The target is a DUF2288 family protein from Gammaproteobacteria.

Target sequence: MTDDLSQLIAEEKAKILAQTALIDWPALEKFYAQGKIILVDQSVNLVDVAYHLTLNNDDVIEQLISAELLTREFNPQAKRWHETQQQVWCVVIKPWVLVQATKD

Starting antibody Fv, with heavy chain (HC) and light chain (LC) each numbered sequentially: VH: QVQLVESGGGLVKPGGSLRLSCVSSGFTFRWYWMSWVRQAPGGGLEWVANINDGEGAVYYVDSVKGRFTSSRDNTKNSLFLQLNSLRAEDTGIYYCTRSNNGLGNWGQGTLVTVSS VL: DVVLTQSPLSLPVILGQPASISCRSSQSLLDSDGNNYLNWFQQRPGQSPRRLIYKASNRDSGVPERFSGSGSGTDFTLEISRVEAEDVGIYYCMQAMEYPYTFGQGTKVEIK

Predicted complex (target, then binder):
Amino acid sequence: MTDDLSQLIAEEKAKILAQTALIDWPALEKFYAQGKIILVDQSVNLVDVAYHLTLNNDDVIEQLISAELLTREFNPQAKRWHETQQQVWCVVIKPWVLVQATKD
Amino acid sequence: QVQLVESGGGLVKPGGSLRLSCVSSGFTFRWYWMSWVRQAPGGGLEWVANINDGEGAVYYVDSVKGRFTSSRDNTKNSLFLQLNSLRAEDTGIYYCTRSNNGLGNWGQGTLVTVSS
Amino acid sequence: DVVLTQSPLSLPVILGQPASISCRSSQSLLDSDGNNYLNWFQQRPGQSPRRLIYKASNRDSGVPERFSGSGSGTDFTLEISRVEAEDVGIYYCMQAMEYPYTFGQGTKVEIK
């Protein structure tokens, strides 16, 4: 039972990972203007956050919001990413577009 | 606990107006897209409007375009629906819902009756 | 608009027996991401709707295991494996594939 659940979770995260890509930030700017972008802090796993969104796991998501590990308004960073043509990790969990900065 | 509480319904004559409110708690309101759904006396459910916090972010079902306006005040955790030029077919229970993942949370509803 | 057709519209059931509700969509609800954007809702008498199932087959938190959803594309089913008295009410399917979101007509479940 526990091993079967662990395998199911791993399979769902693998599907999310397969849909995760490096995208140039300017290609995502329209979604930022539409309020669809969630910036995921580098200290958390992007695929894990996406997984909890697919489960509608409000408790986990609210904890991340409260800790400022998820943000939606990051104009100074978005401007810098525009200027540098920054690539970001991106995965779509409708209606959201999750992004995360690449490591330096 | 997610809570959504609608208010502002009542009896109004055709052509009249009402303003509905939805006050929320238990979640970070500014983060969530919100919808209005109404239920006709026969039980049918109709999604009416969706609002997010981005530019150009309010969608309306065709039957209410130009008559209904939705808005929000994120500092008061409040969602609003202005109902203008009301018609008998607008009669129903109006619910506010969180719409980010397909209407996962619903308020108790507020009754709007449009009758001569 | 996407039209959802539920069958049956009235479903008398016997306590402890299984029940099944069908929802057929006028368009495919299977997105390129591999998900089917079809949700199921329950409305008990005097209450507001409650979501039971999202993305065709995923139970919401707190929904009993006797509820299950299945299907893909245009044909979807909600099953209650053993009906309990608290399951009385109206069940709706809804598509979240595109705006406007649309609902099925509802299926009234009542105990014989």

All structures and binding effects described here are computer predictions, not measurements.

Candidate 1 carries HC W31→F in CDR-H1. The tryptophan lies against target I38, I65, L70, T71 and R72, and its backbone hydrogen-bonds to R72. The mutation is computed to be favorable, and this candidate becomes the parent sequence. F31 keeps these contacts except T71, so the smaller, fully nonpolar ring may simply fit this largely hydrophobic patch better. Nearby, HC N52 trades its hydrogen bond to target Q34 for bonds to G35 and R72, and HC Y32 loses its bond to target E62.

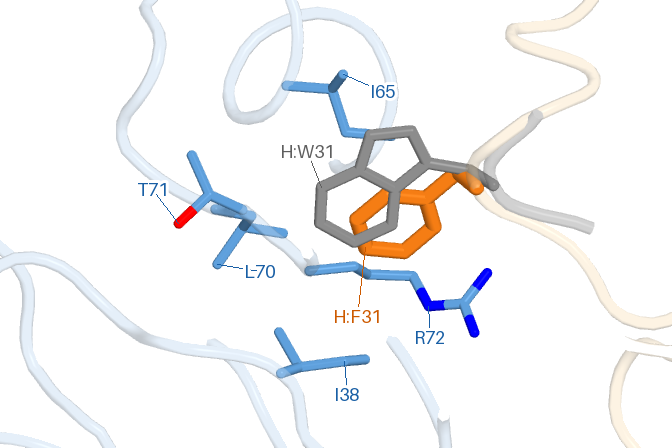
HC W31→F beside target I38, I65, L70, T71 and R72, with the old side chain in gray, the new one in orange and target residues in blue. Here and below, any dashes link polar atoms that lie close in one sampled model; the text goes by what most predictions agree on, which may be fewer bonds.

Candidate 2 makes LC S32→L in CDR-L1, where the serine only grazes target Q19. The computed effect is about neutral, and the parent sequence stays. Leucine is just as marginal a contact, which suggests that a hydrophobic side chain has little to bury itself against here.

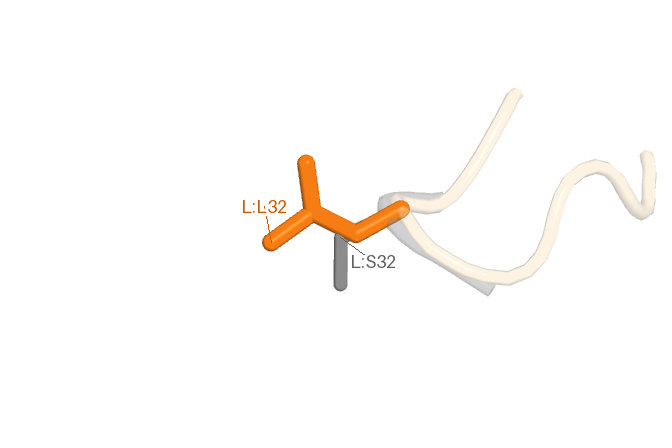
LC S32→L, with no target residue near enough to be drawn.

In candidate 3, HC W33→K replaces a CDR-H1 ring that rests on target K36 and W96. This is computed to be strongly unfavorable and is dropped. No reliable binding pose emerges. Lysine plausibly fails because it gives up the flat packing surface and brings a positive charge close to target K36 and R72.

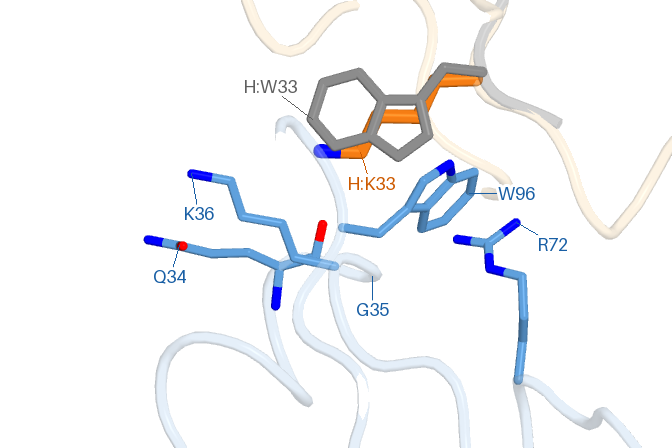
HC W33→K laid onto the parent pose, with target Q34, G35, K36, R72 and W96.

Candidate 4 tests HC F31→Y at the ring that contacts target I38, I65, L70 and R72. The mutation is computed to be highly unfavorable, so F31 remains. The complex can no longer be modelled with confidence. Since the larger tryptophan was accommodated, bulk alone is an unlikely cause; the hydroxyl at the ring's tip may point into nonpolar surroundings without a partner.

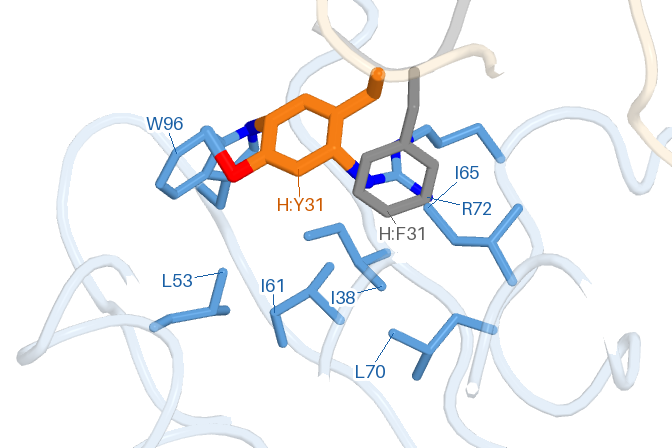
HC F31→Y among target I38, L53, I61, I65, L70, R72 and W96.

Candidate 5 combines HC N52→S/A57→H in CDR-H2. N52 hydrogen-bonds to target R72 and the backbone of G35, while A57 just brushes target Q34. Together the mutations are computed to make little difference, and neither is kept. S52 merely rests against G35, but H57 packs against target A33 and Q34 and hydrogen-bonds to the A33 backbone. HC W33 gains a bond to the G35 backbone, while HC R30 and E55 lose backbone bonds to the target. Gains and losses may cancel, though the separate effects are unknown.

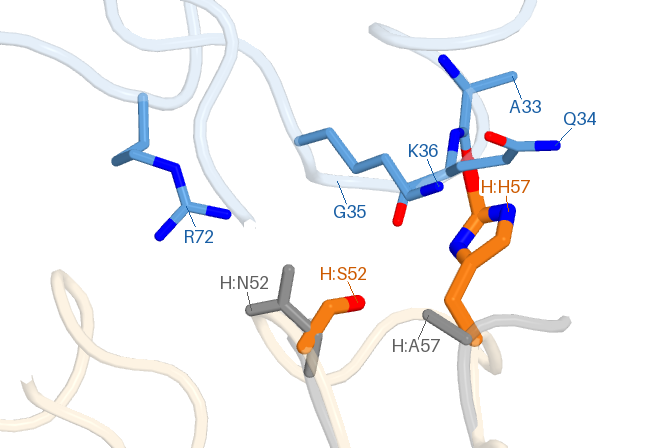
HC N52→S/A57→H with target A33, Q34, G35, K36 and R72.

Candidate 6 pairs HC R98→N/LC S32→L. R98, in CDR-H3, forms a salt bridge with target D58, and S32 sits at the fringe near target Q19. The pair is computed to be very unfavorable and is discarded, with no dependable pose to inspect. Because LC S32→L alone was neutral in the same parent sequence, the loss of R98 is the likely cause. Asparagine is shorter and uncharged and cannot replace the salt bridge.

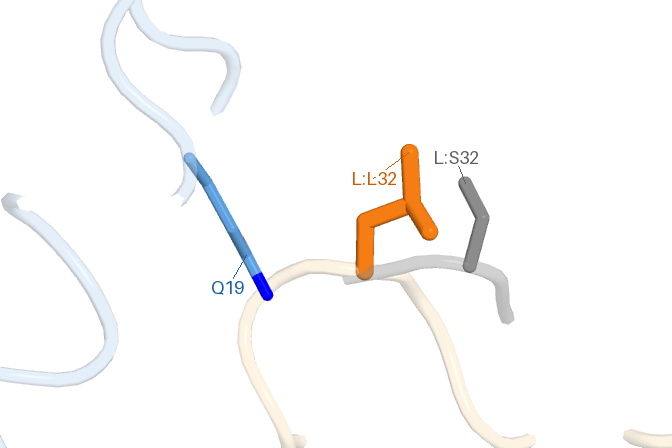
LC S32→L near target Q19.

Candidate 7 introduces LC Y37→W in CDR-L1, where the tyrosine packs against target K94. The result is computed to be strongly unfavorable, leaving the parent sequence unchanged. The predicted binding mode becomes uncertain. An aromatic face suits the long aliphatic stem of a lysine, but the wider indole may not fit the available space.

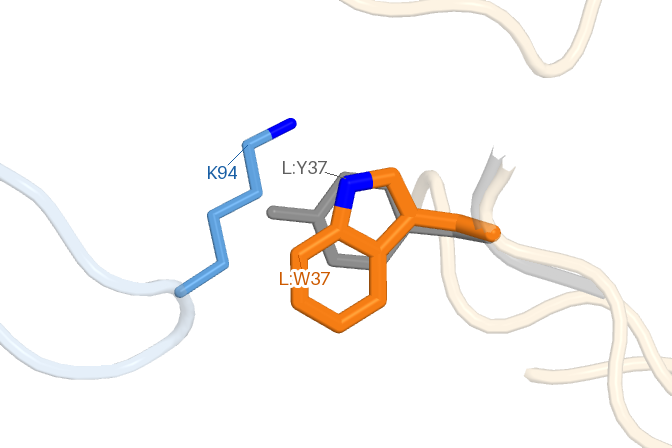
LC Y37→W laid onto the parent pose, next to target K94.

Candidate 8 changes the ring lying on target K36 and W96, with HC W33→F. This mutation is computed to be favorable and joins the parent sequence. F33 keeps those contacts and adds target G35 and P95. HC F31 now reaches target I61, and HC N52 bonds to the Q34 backbone again in place of G35 and R72, although HC R30 loses its bond to R72. The compact ring probably settles more closely against the target loops while keeping the aromatic surface that lysine lacked.

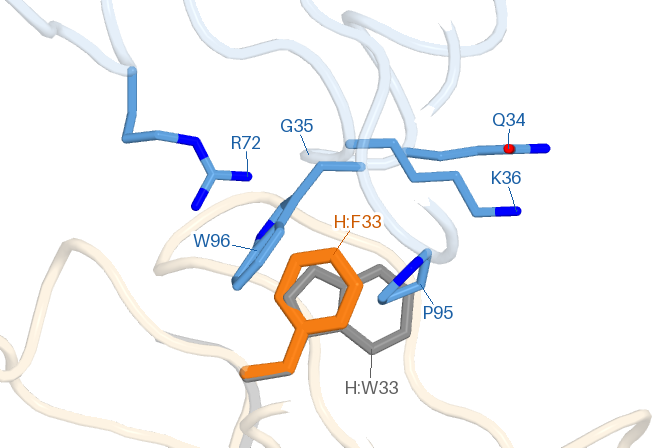
HC W33→F with target Q34, G35, K36, R72, P95 and W96.

Candidate 9 carries HC N52→L. The asparagine hydrogen-bonds to the backbone of target Q34 and lies against G35. Leucine is computed to be unfavorable and is not retained. It touches target K36 instead, and HC F31 loses its contact with I61; a few new hydrogen bonds elsewhere do not make up the difference. Though similar in size to asparagine, leucine has no polar group to offer the exposed target backbone, which may explain the decline.

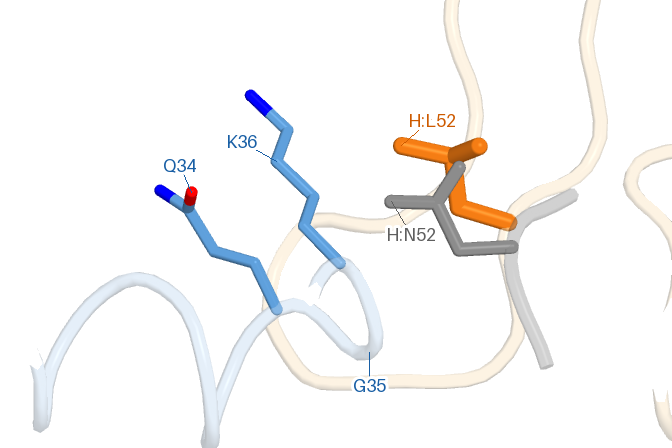
HC N52→L beside target Q34, G35 and K36.

Candidate 10 makes HC F31→G/A57→G. F31 contacts target I38, I61, I65, L70 and R72, while A57 rests on target Q34 and shares a backbone hydrogen bond with it. Computed to be highly unfavorable, the combination is set aside. It yields no trustworthy pose. Removing the ring would leave the hydrophobic patch uncovered, and the glycines could loosen both loops, but the two mutations cannot be judged separately.

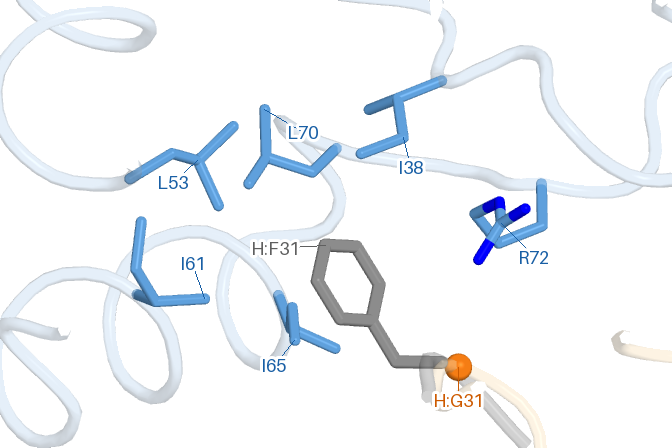
HC F31→G laid onto the parent pose, with target I38, L53, I61, I65, L70 and R72.

Candidate 11 places HC F31→M on that same patch of target I38, I61, I65, L70 and R72. The change is computed to be unfavorable, and phenylalanine stays. M31 holds on to I65, L70 and R72, including the backbone bond, but loses I38 and I61. HC N52 and D53 also come away from target G35. A flexible hydrophobic chain seems to cover only part of what the ring spans.

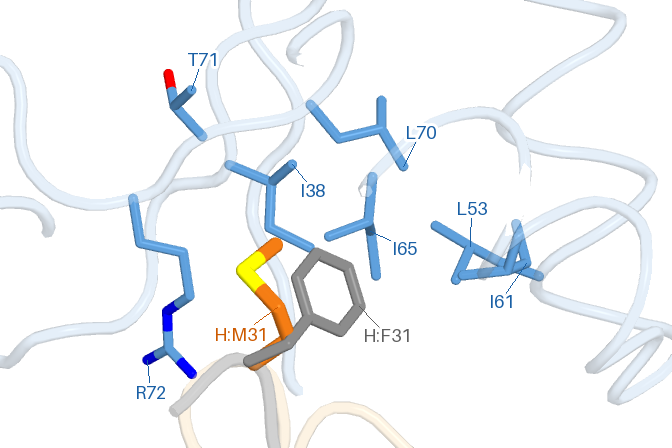
HC F31→M among target I38, L53, I61, I65, L70, T71 and R72.

Candidate 12 brings together HC G54→A/N100→F. G54, in CDR-H2, has no consistent contact with the target, and N100, in CDR-H3, only skims target N56. The pair is computed to be strongly favorable, and both mutations enter the parent sequence. F100 packs against target L53 and N56, while A54 still makes no stable contact. HC R30, F33 and N52 pick up interactions with target R72, although F31 loses I61 and F33 loses G35. The ring may cover underused surface and the alanine may steady its loop, but neither is tested alone, so the gain belongs to the pair.

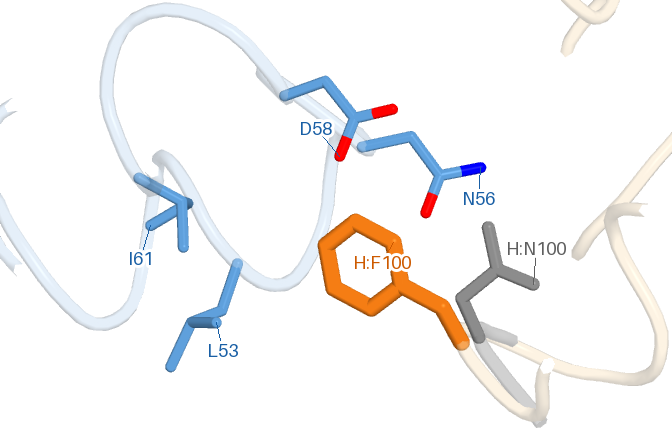
HC N100→F with target L53, N56, D58 and I61.

In candidate 13, HC N52→D alters a residue that hydrogen-bonds to the target Q34 backbone, rests on G35 and bonds to R72 through its own backbone. The mutation is computed to be very unfavorable and is rejected. D52 forms a salt bridge with R72, but the earlier contacts disappear and HC F33 loses target K36 and P95, despite some new packing elsewhere. Aspartate cannot donate a side-chain hydrogen bond, and it adds negative charge beside HC D53, which is already close to target E73. These costs appear to outweigh the salt bridge.

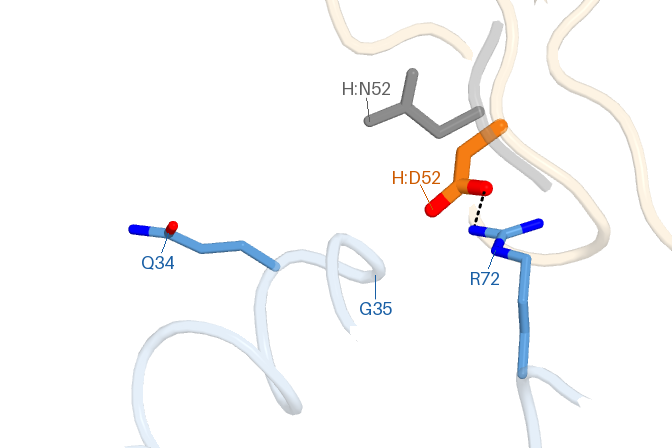
HC N52→D with the parent laid onto the new pose, showing target Q34, G35 and R72.

Candidate 14 joins HC F31→L/LC Y37→N, replacing the ring on target I38, I65, L70 and R72 and the ring on target K94. This is computed to be strongly unfavorable, so the parent sequence stands. No convincing pose is found. Aromatic packing is removed at two separate sites, and either loss or both could be responsible.

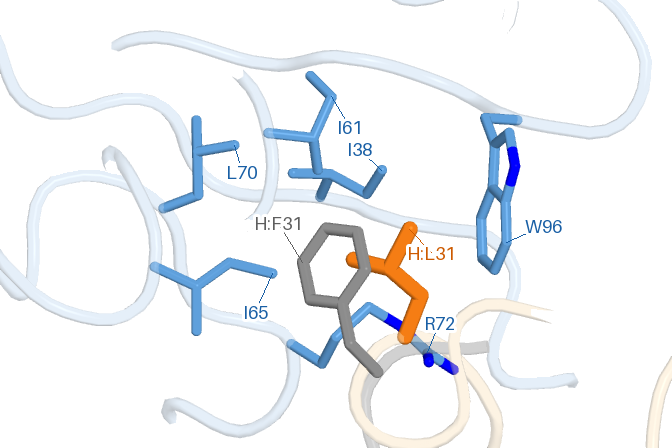
HC F31→L with target I38, I61, I65, L70, R72 and W96.

Candidate 15 has HC F31→I alone, again at the contact with target I38, I65, L70 and R72. Isoleucine is computed to be highly unfavorable and is not adopted. The binding pose is left unresolved. Its short side chain, branched next to the backbone, probably cannot span the patch as a ring does, so hydrophobicity by itself appears insufficient.

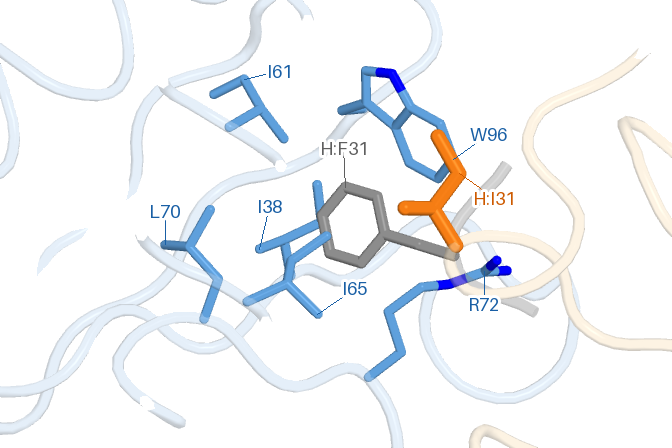
HC F31→I with target I38, I61, I65, L70, R72 and W96.

The best design overall is candidate 12, which carries HC W31→F/W33→F/G54→A/N100→F and an unchanged LC. It is computed to be far more favorable than the starting antibody, and its interface is predicted with confidence.

Final sequence: VH: QVQLVESGGGLVKPGGSLRLSCVSSGFTFRFYFMSWVRQAPGGGLEWVANINDAEGAVYYVDSVKGRFTSSRDNTKNSLFLQLNSLRAEDTGIYYCTRSFNGLGNWGQGTLVTVSS VL: DVVLTQSPLSLPVILGQPASISCRSSQSLLDSDGNNYLNWFQQRPGQSPRRLIYKASNRDSGVPERFSGSGSGTDFTLEISRVEAEDVGIYYCMQAMEYPYTFGQGTKVEIK

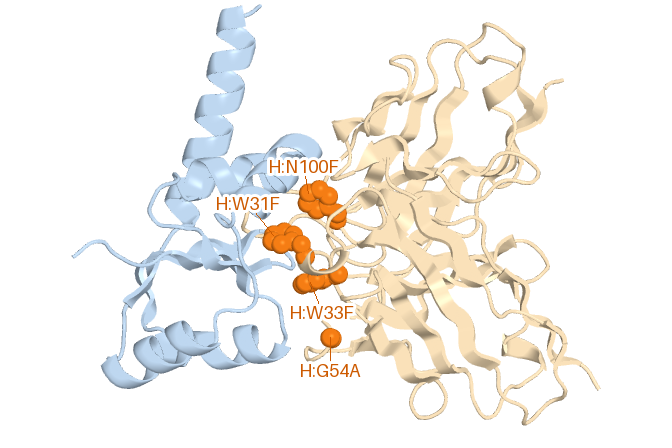
The whole final complex, with the target in pale blue, the antibody in pale orange and the side chains that differ from the start as orange spheres.

Against this target, the predictions favor compact aromatic rings supported by well-placed polar groups. Phenylalanine does best at HC 31, on target I38, I65, L70 and R72, and at HC 33, on target K36, R72 and P95. Tryptophan is workable but less favorable at both. HC F100, against target L53 and N56, is favored together with HC A54. The models also favor a neutral hydrogen-bond donor, asparagine, at HC 52 facing the target Q34 backbone, arginine at HC 98 opposite target D58, and tyrosine at LC 37 on target K94.

Other predicted contacts, never varied, complete the interface: HC T28 and Y32 with target E62, HC N101 with target L53 and N56, LC Y54 with target L55, and LC D31 and M97 with target K94. The predictions argue against tyrosine or non-aromatic residues at HC 31, lysine at HC 33, leucine or aspartate at HC 52, loss of the charge at HC 98, and tryptophan at LC 37. Adding hydrophobic bulk at the peripheral LC 32 brings no computed benefit.